Researcher: The target is from Sporocytophaga RNA polymerase, possibly a single domain: MSNHQTKEEIARELEWIQASRSDPRHFSHIYNKYYRKIFLFIYKRTDNEDLTADLTSHVFLQALVNIKKYEFKGLPFSAFLFRIATNEVNLYYRKTKSVRSINIEEADILELKEELHLDKTENIEDGMLKAMENLNEKEMQMIELRFFDQKSFKEVGYILGITENNAKVKIYRILDKLREILNQRFKA

The starting design is a 67-residue minibinder: DKELEEALKTALEILELQMDALSELEETADGDEKEWIKRFKKRIKKNYEKLKKEYEKVKEENEEEEQ

The predicted pose of the binder on its target:
């Protein structure tokens, strides 16, 4: 669940990134490390294996083409990949005008339940899913990144192109909105 | 044009790296993961072949302009 990296892992990853800037063959190490994580991230948002394969491949293409733009300033390289992945998914839905979908797991619902400090937990899964239908695309993306993908507020801000503080404020507003909707839904 | 040709060549090299990486992972995988890797590779290979045809077309057009 946690994406903890040791000091040794971070140093080795930075070496691969640096080498990839002059010789793309070194990027295979980055690909091997992250391809599953990126695939699962996209698949959760598309529920379509072939589309996910296409978008995943394109994410790593874009990552390598733009690797010189990556700077390690307190954000892991995976955040750079997730930013590209988020943009590719958003672009796909914008271009095709397809209905956006997300596969929400039981663990995702339980995480949100804990964050919302709900008084009553009966039928929480159905209630939570219906409450989330009230979120717009941007609000939903913030909840996904923060709670389903366990990204820090700093990472969410980076991925969505907003400040860490702005991400934090907006996410708390979304939680308040969900809490209000769920409290109304559970009233007798 | 020449910029498009170089972009296509770069994309092909990256797709080759992806297929090579997946082949290595396939060798150590088993069960459902191995079958999943095979399908992923097949999809990338399909995209590679389409892009390669586009690359060859652009390359031929550029060579004709040089002559």

Where does it sit?

Modeller: On a helical surface. The binder's first helix runs past target Pro24, Leu64, Tyr31 and Tyr35, and its second faces target Phe39 and the acidic Glu49, Asp50 and Asp54. All structures and effects on binding here are computed, not measured.

Researcher: Binder Leu25 rests against target Tyr35. Is the L25W variant a stronger or weaker binder than the starting design?

Modeller: Neither, it is predicted to be about on par, so the start remains the running best. Tryptophan also reaches target Arg36 and Phe39, but the binder shifts and loses contact with target Pro24, Arg25 and Leu61, which may cancel the gain.

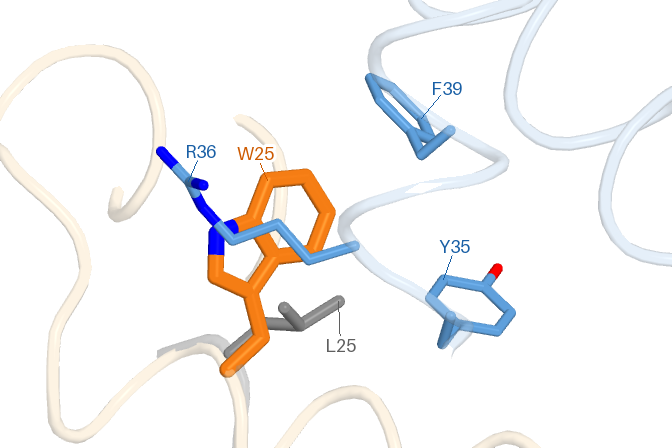
L25W by target Tyr35, Arg36 and Phe39, the old binder overlaid on the new pose, with the old side chain gray, the new orange and target residues blue. Dashes in these pictures mark polar contacts in a single prediction; only those that persist from model to model count as bonds in the text.

Researcher: Binder Arg43 touches target Ala53 and forms salt bridges with Asp50 and Asp54. Does R43P weaken the interaction?

Modeller: Yes, it is predicted to, and no reliable pose emerges. Proline removes the positive charge and probably disrupts the helix too.

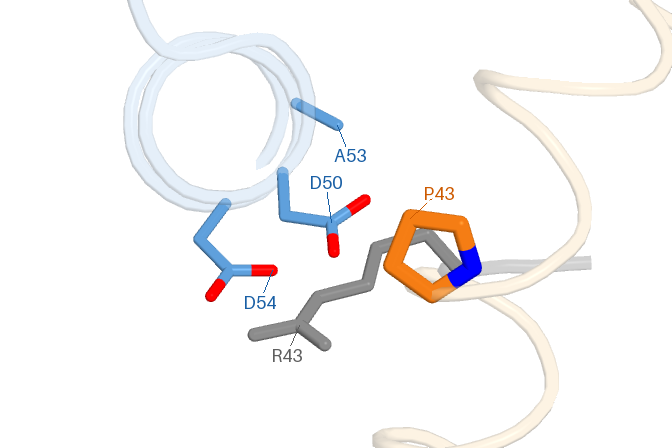
R43P overlaid on the earlier pose, beside target Asp50, Ala53 and Asp54.

Researcher: Binder Glu13 has no steady partner, Ile14 touches target Leu61 and Leu64, Leu25 meets Tyr35, and Phe40 contacts Tyr35, Phe39, Ala53 and Thr56. Does E13W/I14A/L25W/F40L help or hurt?

Modeller: It is predicted to help, and becomes the running best. The pose shifts: Trp13 covers target Pro24 and Arg25, Ala14 makes a backbone hydrogen bond to Tyr31, Trp25 spans Tyr35, Arg36 and Phe39, and Leu40 keeps Phe39. Redistributing bulk may seat the helices better, though no single mutation can be credited.

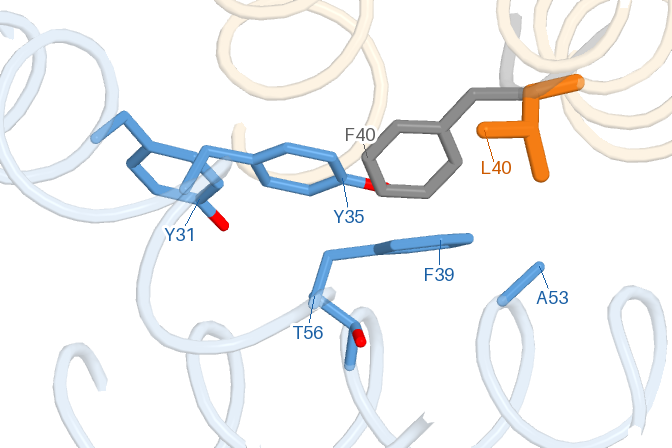
F40L with target Tyr31, Tyr35, Phe39, Ala53 and Thr56.

Researcher: Binder Leu17 lies against target Phe27, Ser28 and Tyr31, Asp20 grazes Asn32, Trp25 sits as described, and Arg39 pairs with Glu49. Is L17Y/D20E/W25F/R39H stronger or weaker than the running best?

Modeller: Far weaker in the prediction, with no dependable pose. Tyrosine may crowd position 17, and histidine, mostly uncharged, is a poor substitute in a salt bridge.

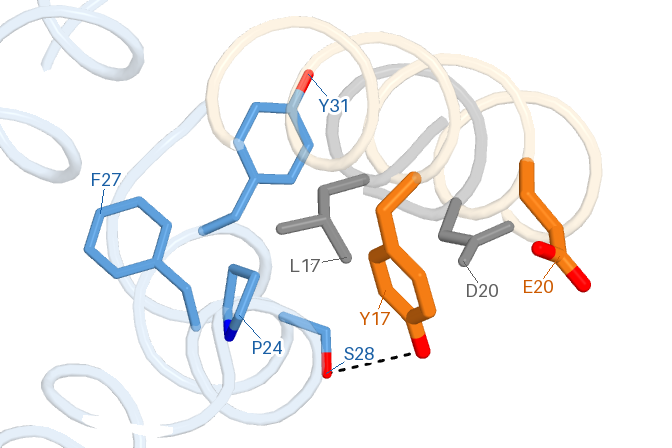
L17Y and D20E with target Pro24, Phe27, Ser28 and Tyr31.

Researcher: Binder Gln18 touches target Tyr31 and hydrogen-bonds to Tyr35 and Ser57. Does Q18E weaken the interaction?

Modeller: No, the predicted interaction tightens greatly, making this the running best. Glutamate keeps the same partners, and binder Thr10 picks up target Leu64. A carboxylate may accept hydrogen bonds from those hydroxyls more strongly, but the contacts alone don't explain so large a gain.

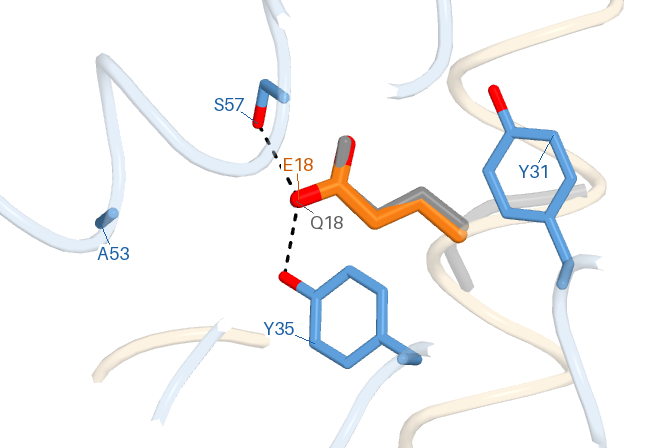
Q18E with target Tyr31, Tyr35, Ala53 and Ser57.

Researcher: Binder Leu22 touches target Tyr35, Glu33 pairs with Arg36, Arg39 with Glu49, and Leu40 meets Phe39 and Ala53. Does L22H/E33A/R39N/L40G help or hurt?

Modeller: It is predicted to hurt badly. His22 still meets target Tyr35, but the other new residues have no steady partners. Lost salt bridges and nonpolar packing probably contribute, and glycine can loosen a helix.

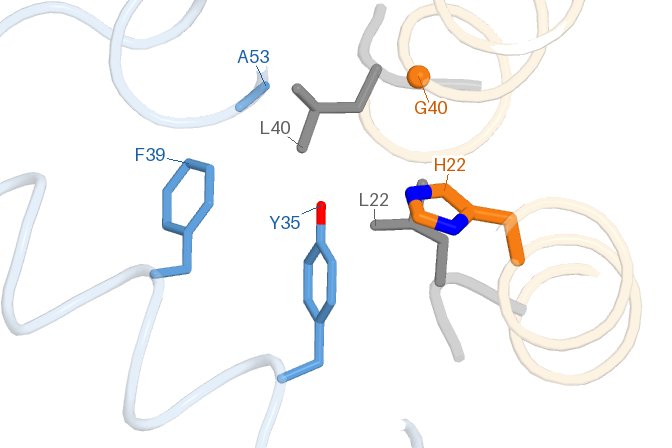
L22H and L40G with target Tyr35, Phe39 and Ala53.

Researcher: Binder Trp25 still spans target Tyr35, Arg36 and Phe39. Is W25Q stronger or weaker?

Modeller: Neither, the prediction is about level, so tryptophan stays. Glutamine only brushes target Tyr31, Asn32 and Tyr35, while binder Ala11 and Ala14 gain target Leu61. The large ring seems dispensable, perhaps because contacts elsewhere compensate.

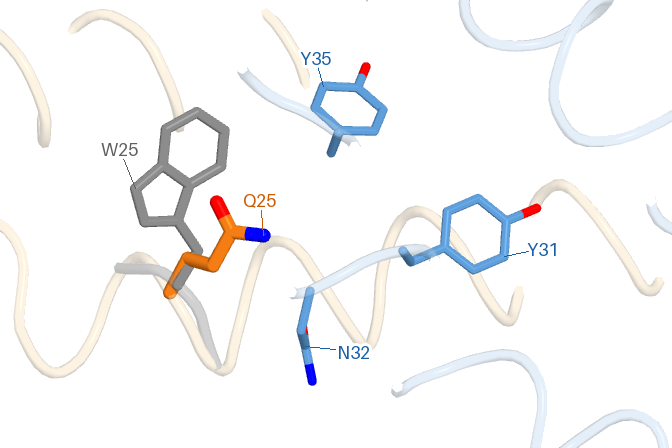
W25Q with target Tyr31, Asn32 and Tyr35, the old binder overlaid on the new pose.

Researcher: Binder Thr10 touches target Leu64. Does T10M weaken the interaction?

Modeller: No, the modelled interaction is essentially unaffected, and the mutation isn't kept. Methionine meets the same leucine, so its extra length apparently adds little.

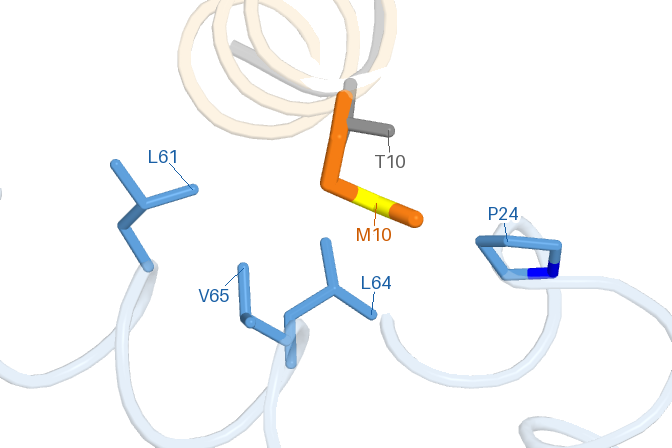
T10M with target Pro24, Leu61, Leu64 and Val65.

Researcher: Binder Leu17 contacts target Phe27, Ser28 and Tyr31, Ala21 both Tyr31 and Tyr35, Trp25 its usual patch, and Arg43 Asp50, Ala53 and Asp54. Does L17Y/A21Y/W25K/R43M help or hurt?

Modeller: It hurts greatly by prediction, leaving no trustworthy pose. Methionine cannot form salt bridges, and Tyr17 again accompanies a lost pose, though neither is tested alone.

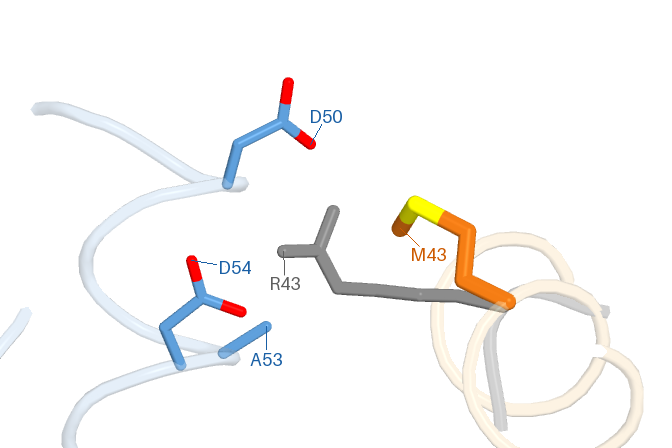
R43M overlaid on the earlier pose, beside target Asp50, Ala53 and Asp54.

Researcher: Binder Thr10 meets target Leu64, Leu17 keeps those same partners, Glu24 hydrogen-bonds to Asn32, and Trp36 touches target Phe39, Leu40, Tyr43 and Glu49. Is T10L/L17A/E24N/W36M stronger or weaker?

Modeller: Predicted stronger, and it becomes the running best. Leu10 adds target Pro24, Ala17 retains Tyr31, Asn24 keeps the hydrogen bond, and Met36 holds Phe39 and Glu49. Binder Trp13 now reaches target Phe27, Ser28 and Tyr31, plausibly using room freed at position 17, though the gain belongs to the group.

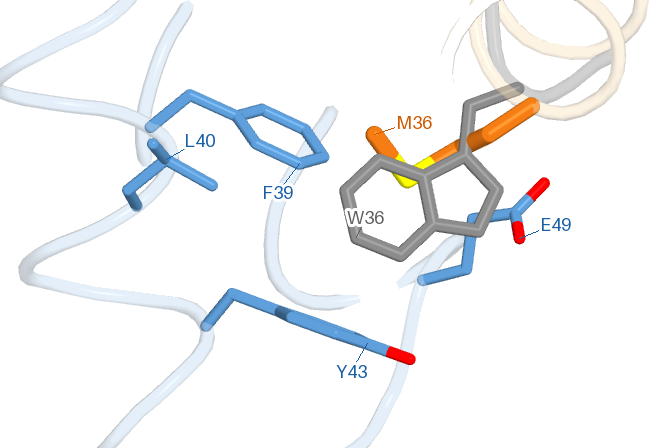
W36M with target Phe39, Leu40, Tyr43 and Glu49.

Researcher: Binder Ala21 lies against target Tyr31 and Tyr35. Does A21Y weaken the interaction?

Modeller: No, predicted binding is essentially unchanged, so alanine stays. Tyrosine adds target Asn32, but binder Asn24 loses its hydrogen bond there, probably an even trade.

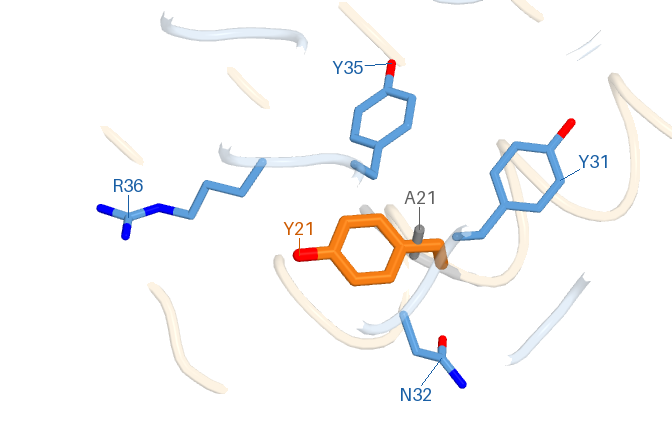
A21Y with target Tyr31, Asn32, Tyr35 and Arg36.

Researcher: Binder Trp13 covers target Pro24, Arg25, Phe27, Ser28, Tyr31 and Leu64, while Glu6, Met19 and Lys53 have no steady partners. Does E6Y/W13V/M19K/K53P help or hurt?

Modeller: Neither, as modelled, and it isn't carried forward. Val13 keeps only target Pro24 and Arg25, and the other new residues stay off the interface. Binder Leu10 gains target Val65 and Ala17 gains Ser28, which may compensate.

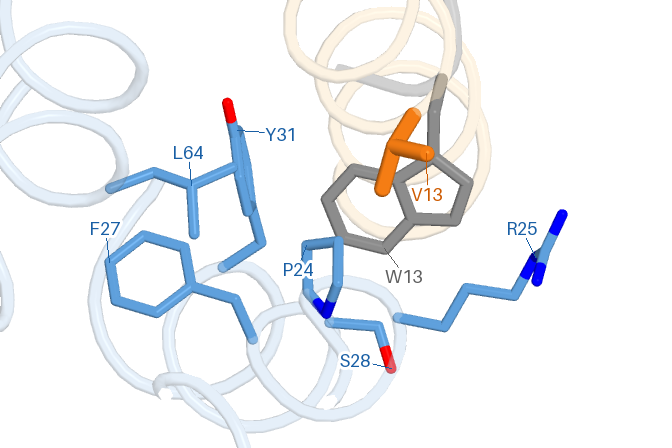
W13V with target Pro24, Arg25, Phe27, Ser28, Tyr31 and Leu64.

Researcher: Binder Trp13 has that broad footprint, Ala17 touches target Tyr31, Ala21 both tyrosines, and Arg43 pairs with Asp50 and Asp54. Is W13T/A17I/A21L/R43K stronger or weaker?

Modeller: Neither, it is computed to be on par with the running best, which stands. Thr13 keeps target Pro24 and Arg25, Ile17 covers Arg25, Ser28 and Tyr31, and Leu21 adds Asn32. Lys43 preserves the salt bridge to target Asp54. Positions 13 and 17 seem able to trade bulk.

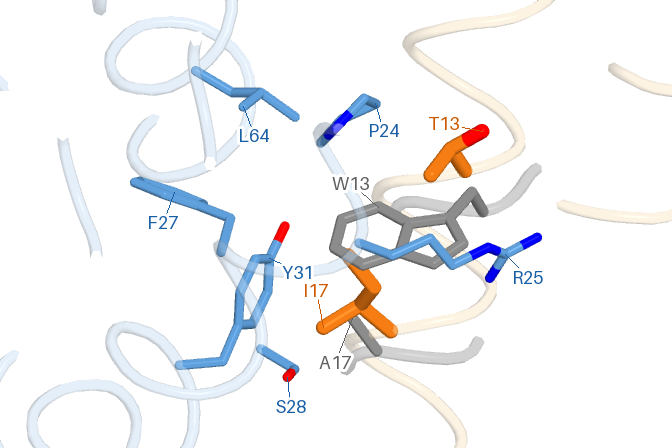
W13T and A17I with target Pro24, Arg25, Phe27, Ser28, Tyr31 and Leu64.

Researcher: Binder Trp13 is as before, Asp20 grazes target Asn32, Asn24 hydrogen-bonds to it, and Ile44 skims Tyr35. Does W13I/D20E/N24E/I44A weaken the interaction?

Modeller: No, the prediction hardly moves, and the running best stays. Ile13 holds target Pro24 and Arg25, both glutamates hydrogen-bond to Asn32, and Ala44 has no steady partner. The added polar contact may offset lost packing.

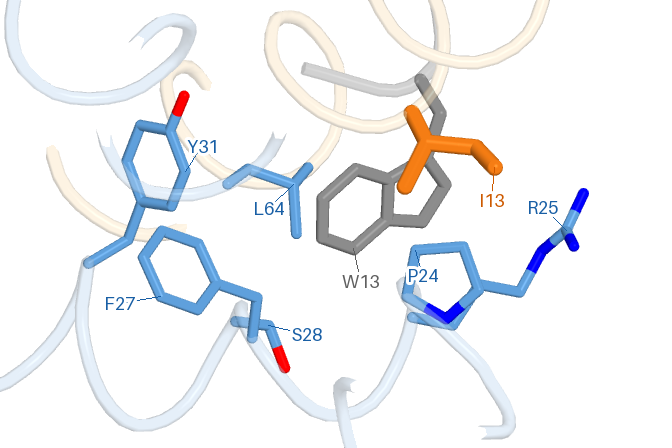
W13I with target Pro24, Arg25, Phe27, Ser28, Tyr31 and Leu64.

Researcher: Take binder Trp13 again, with Leu22 on target Tyr35, Met36 on Phe39 and Glu49, and Arg43 on Asp50 and Asp54. Does W13E/L22Y/M36N/R43N help or hurt?

Modeller: It is expected to hurt severely. Glu13 keeps only target Pro24, and Asn43 merely brushes Asp50. Tyr22 and Asn36 hydrogen-bond to target Tyr35 and Glu49 respectively, but that apparently cannot replace the lost salt bridges and nonpolar packing.

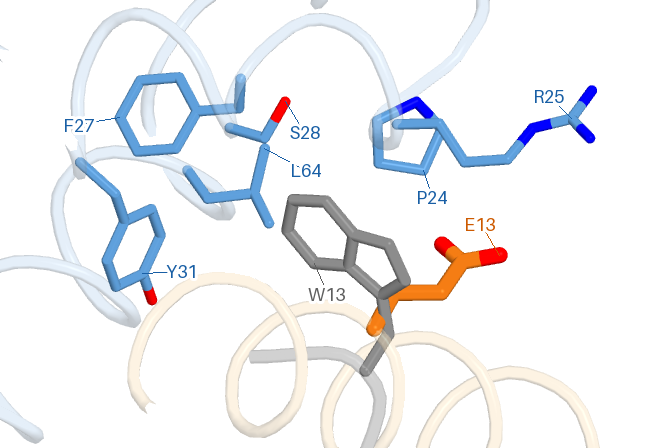
W13E with target Pro24, Arg25, Phe27, Ser28, Tyr31 and Leu64.

Researcher: Binder Asp20 grazes target Asn32, Met36 touches Phe39 and Glu49, Arg39 pairs with Glu49, and Asn47 has no steady partner. Is D20E/M36A/R39F/N47D stronger or weaker?

Modeller: Predicted far weaker. Glu20 hydrogen-bonds to target Asn32, Asp47 finds no partner, and Ala36 loses target Phe39. The binder's new Phe39 lies against target Glu49 and Asp50 without balancing their charge. Since D20E was tolerated in another combination, the second-helix mutations are likelier causes.

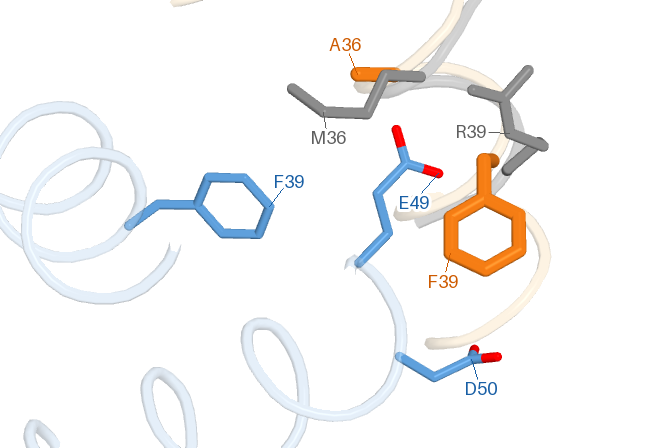
R39F and M36A with target Phe39, Glu49 and Asp50.

Researcher: Which design is best overall, and what does this target want?

Modeller: The one carrying T10L/E13W/I14A/L17A/Q18E/E24N/L25W/W36M/F40L, predicted to bind far better than the start: DKELEEALKLALWALEAEMDALSNWEETADGDEKEMIKRLKKRIKKNYEKLKKEYEKVKEENEEEEQ

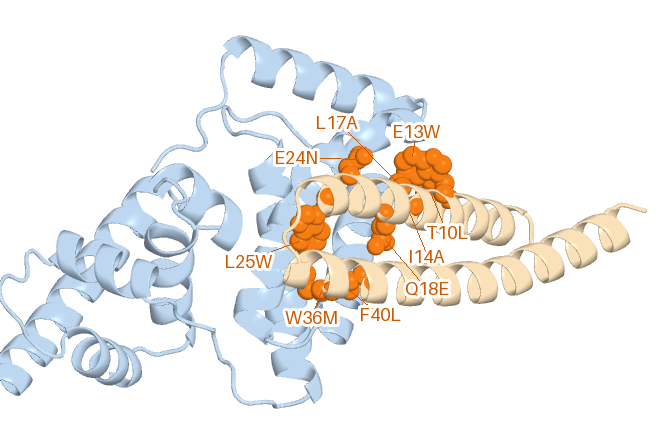
The final complex, target pale blue and binder pale orange, with side chains that differ from the start as orange spheres.

Modeller: The predictions most clearly favor glutamate at binder position 18, hydrogen-bonded to target Tyr35 and Ser57. Mostly from grouped mutations, they also favor positive side chains at 39 and 43, facing target Glu49, Asp50 and Asp54, and nonpolar ones at 36 and 40 against target Phe39 and at 22 against Tyr35.

Binder positions 10, 13 and 17 cover the surface around target Pro24, Tyr31 and Leu64, where several uncharged combinations serve. Position 24 suits a hydrogen-bonding partner for target Asn32, while extra bulk at 21 or 25 brings no predicted gain alone.

The predictions argue against proline at 43 and, less directly, against tyrosine at 17 or stripping the second helix of its positive charges and nonpolar contacts.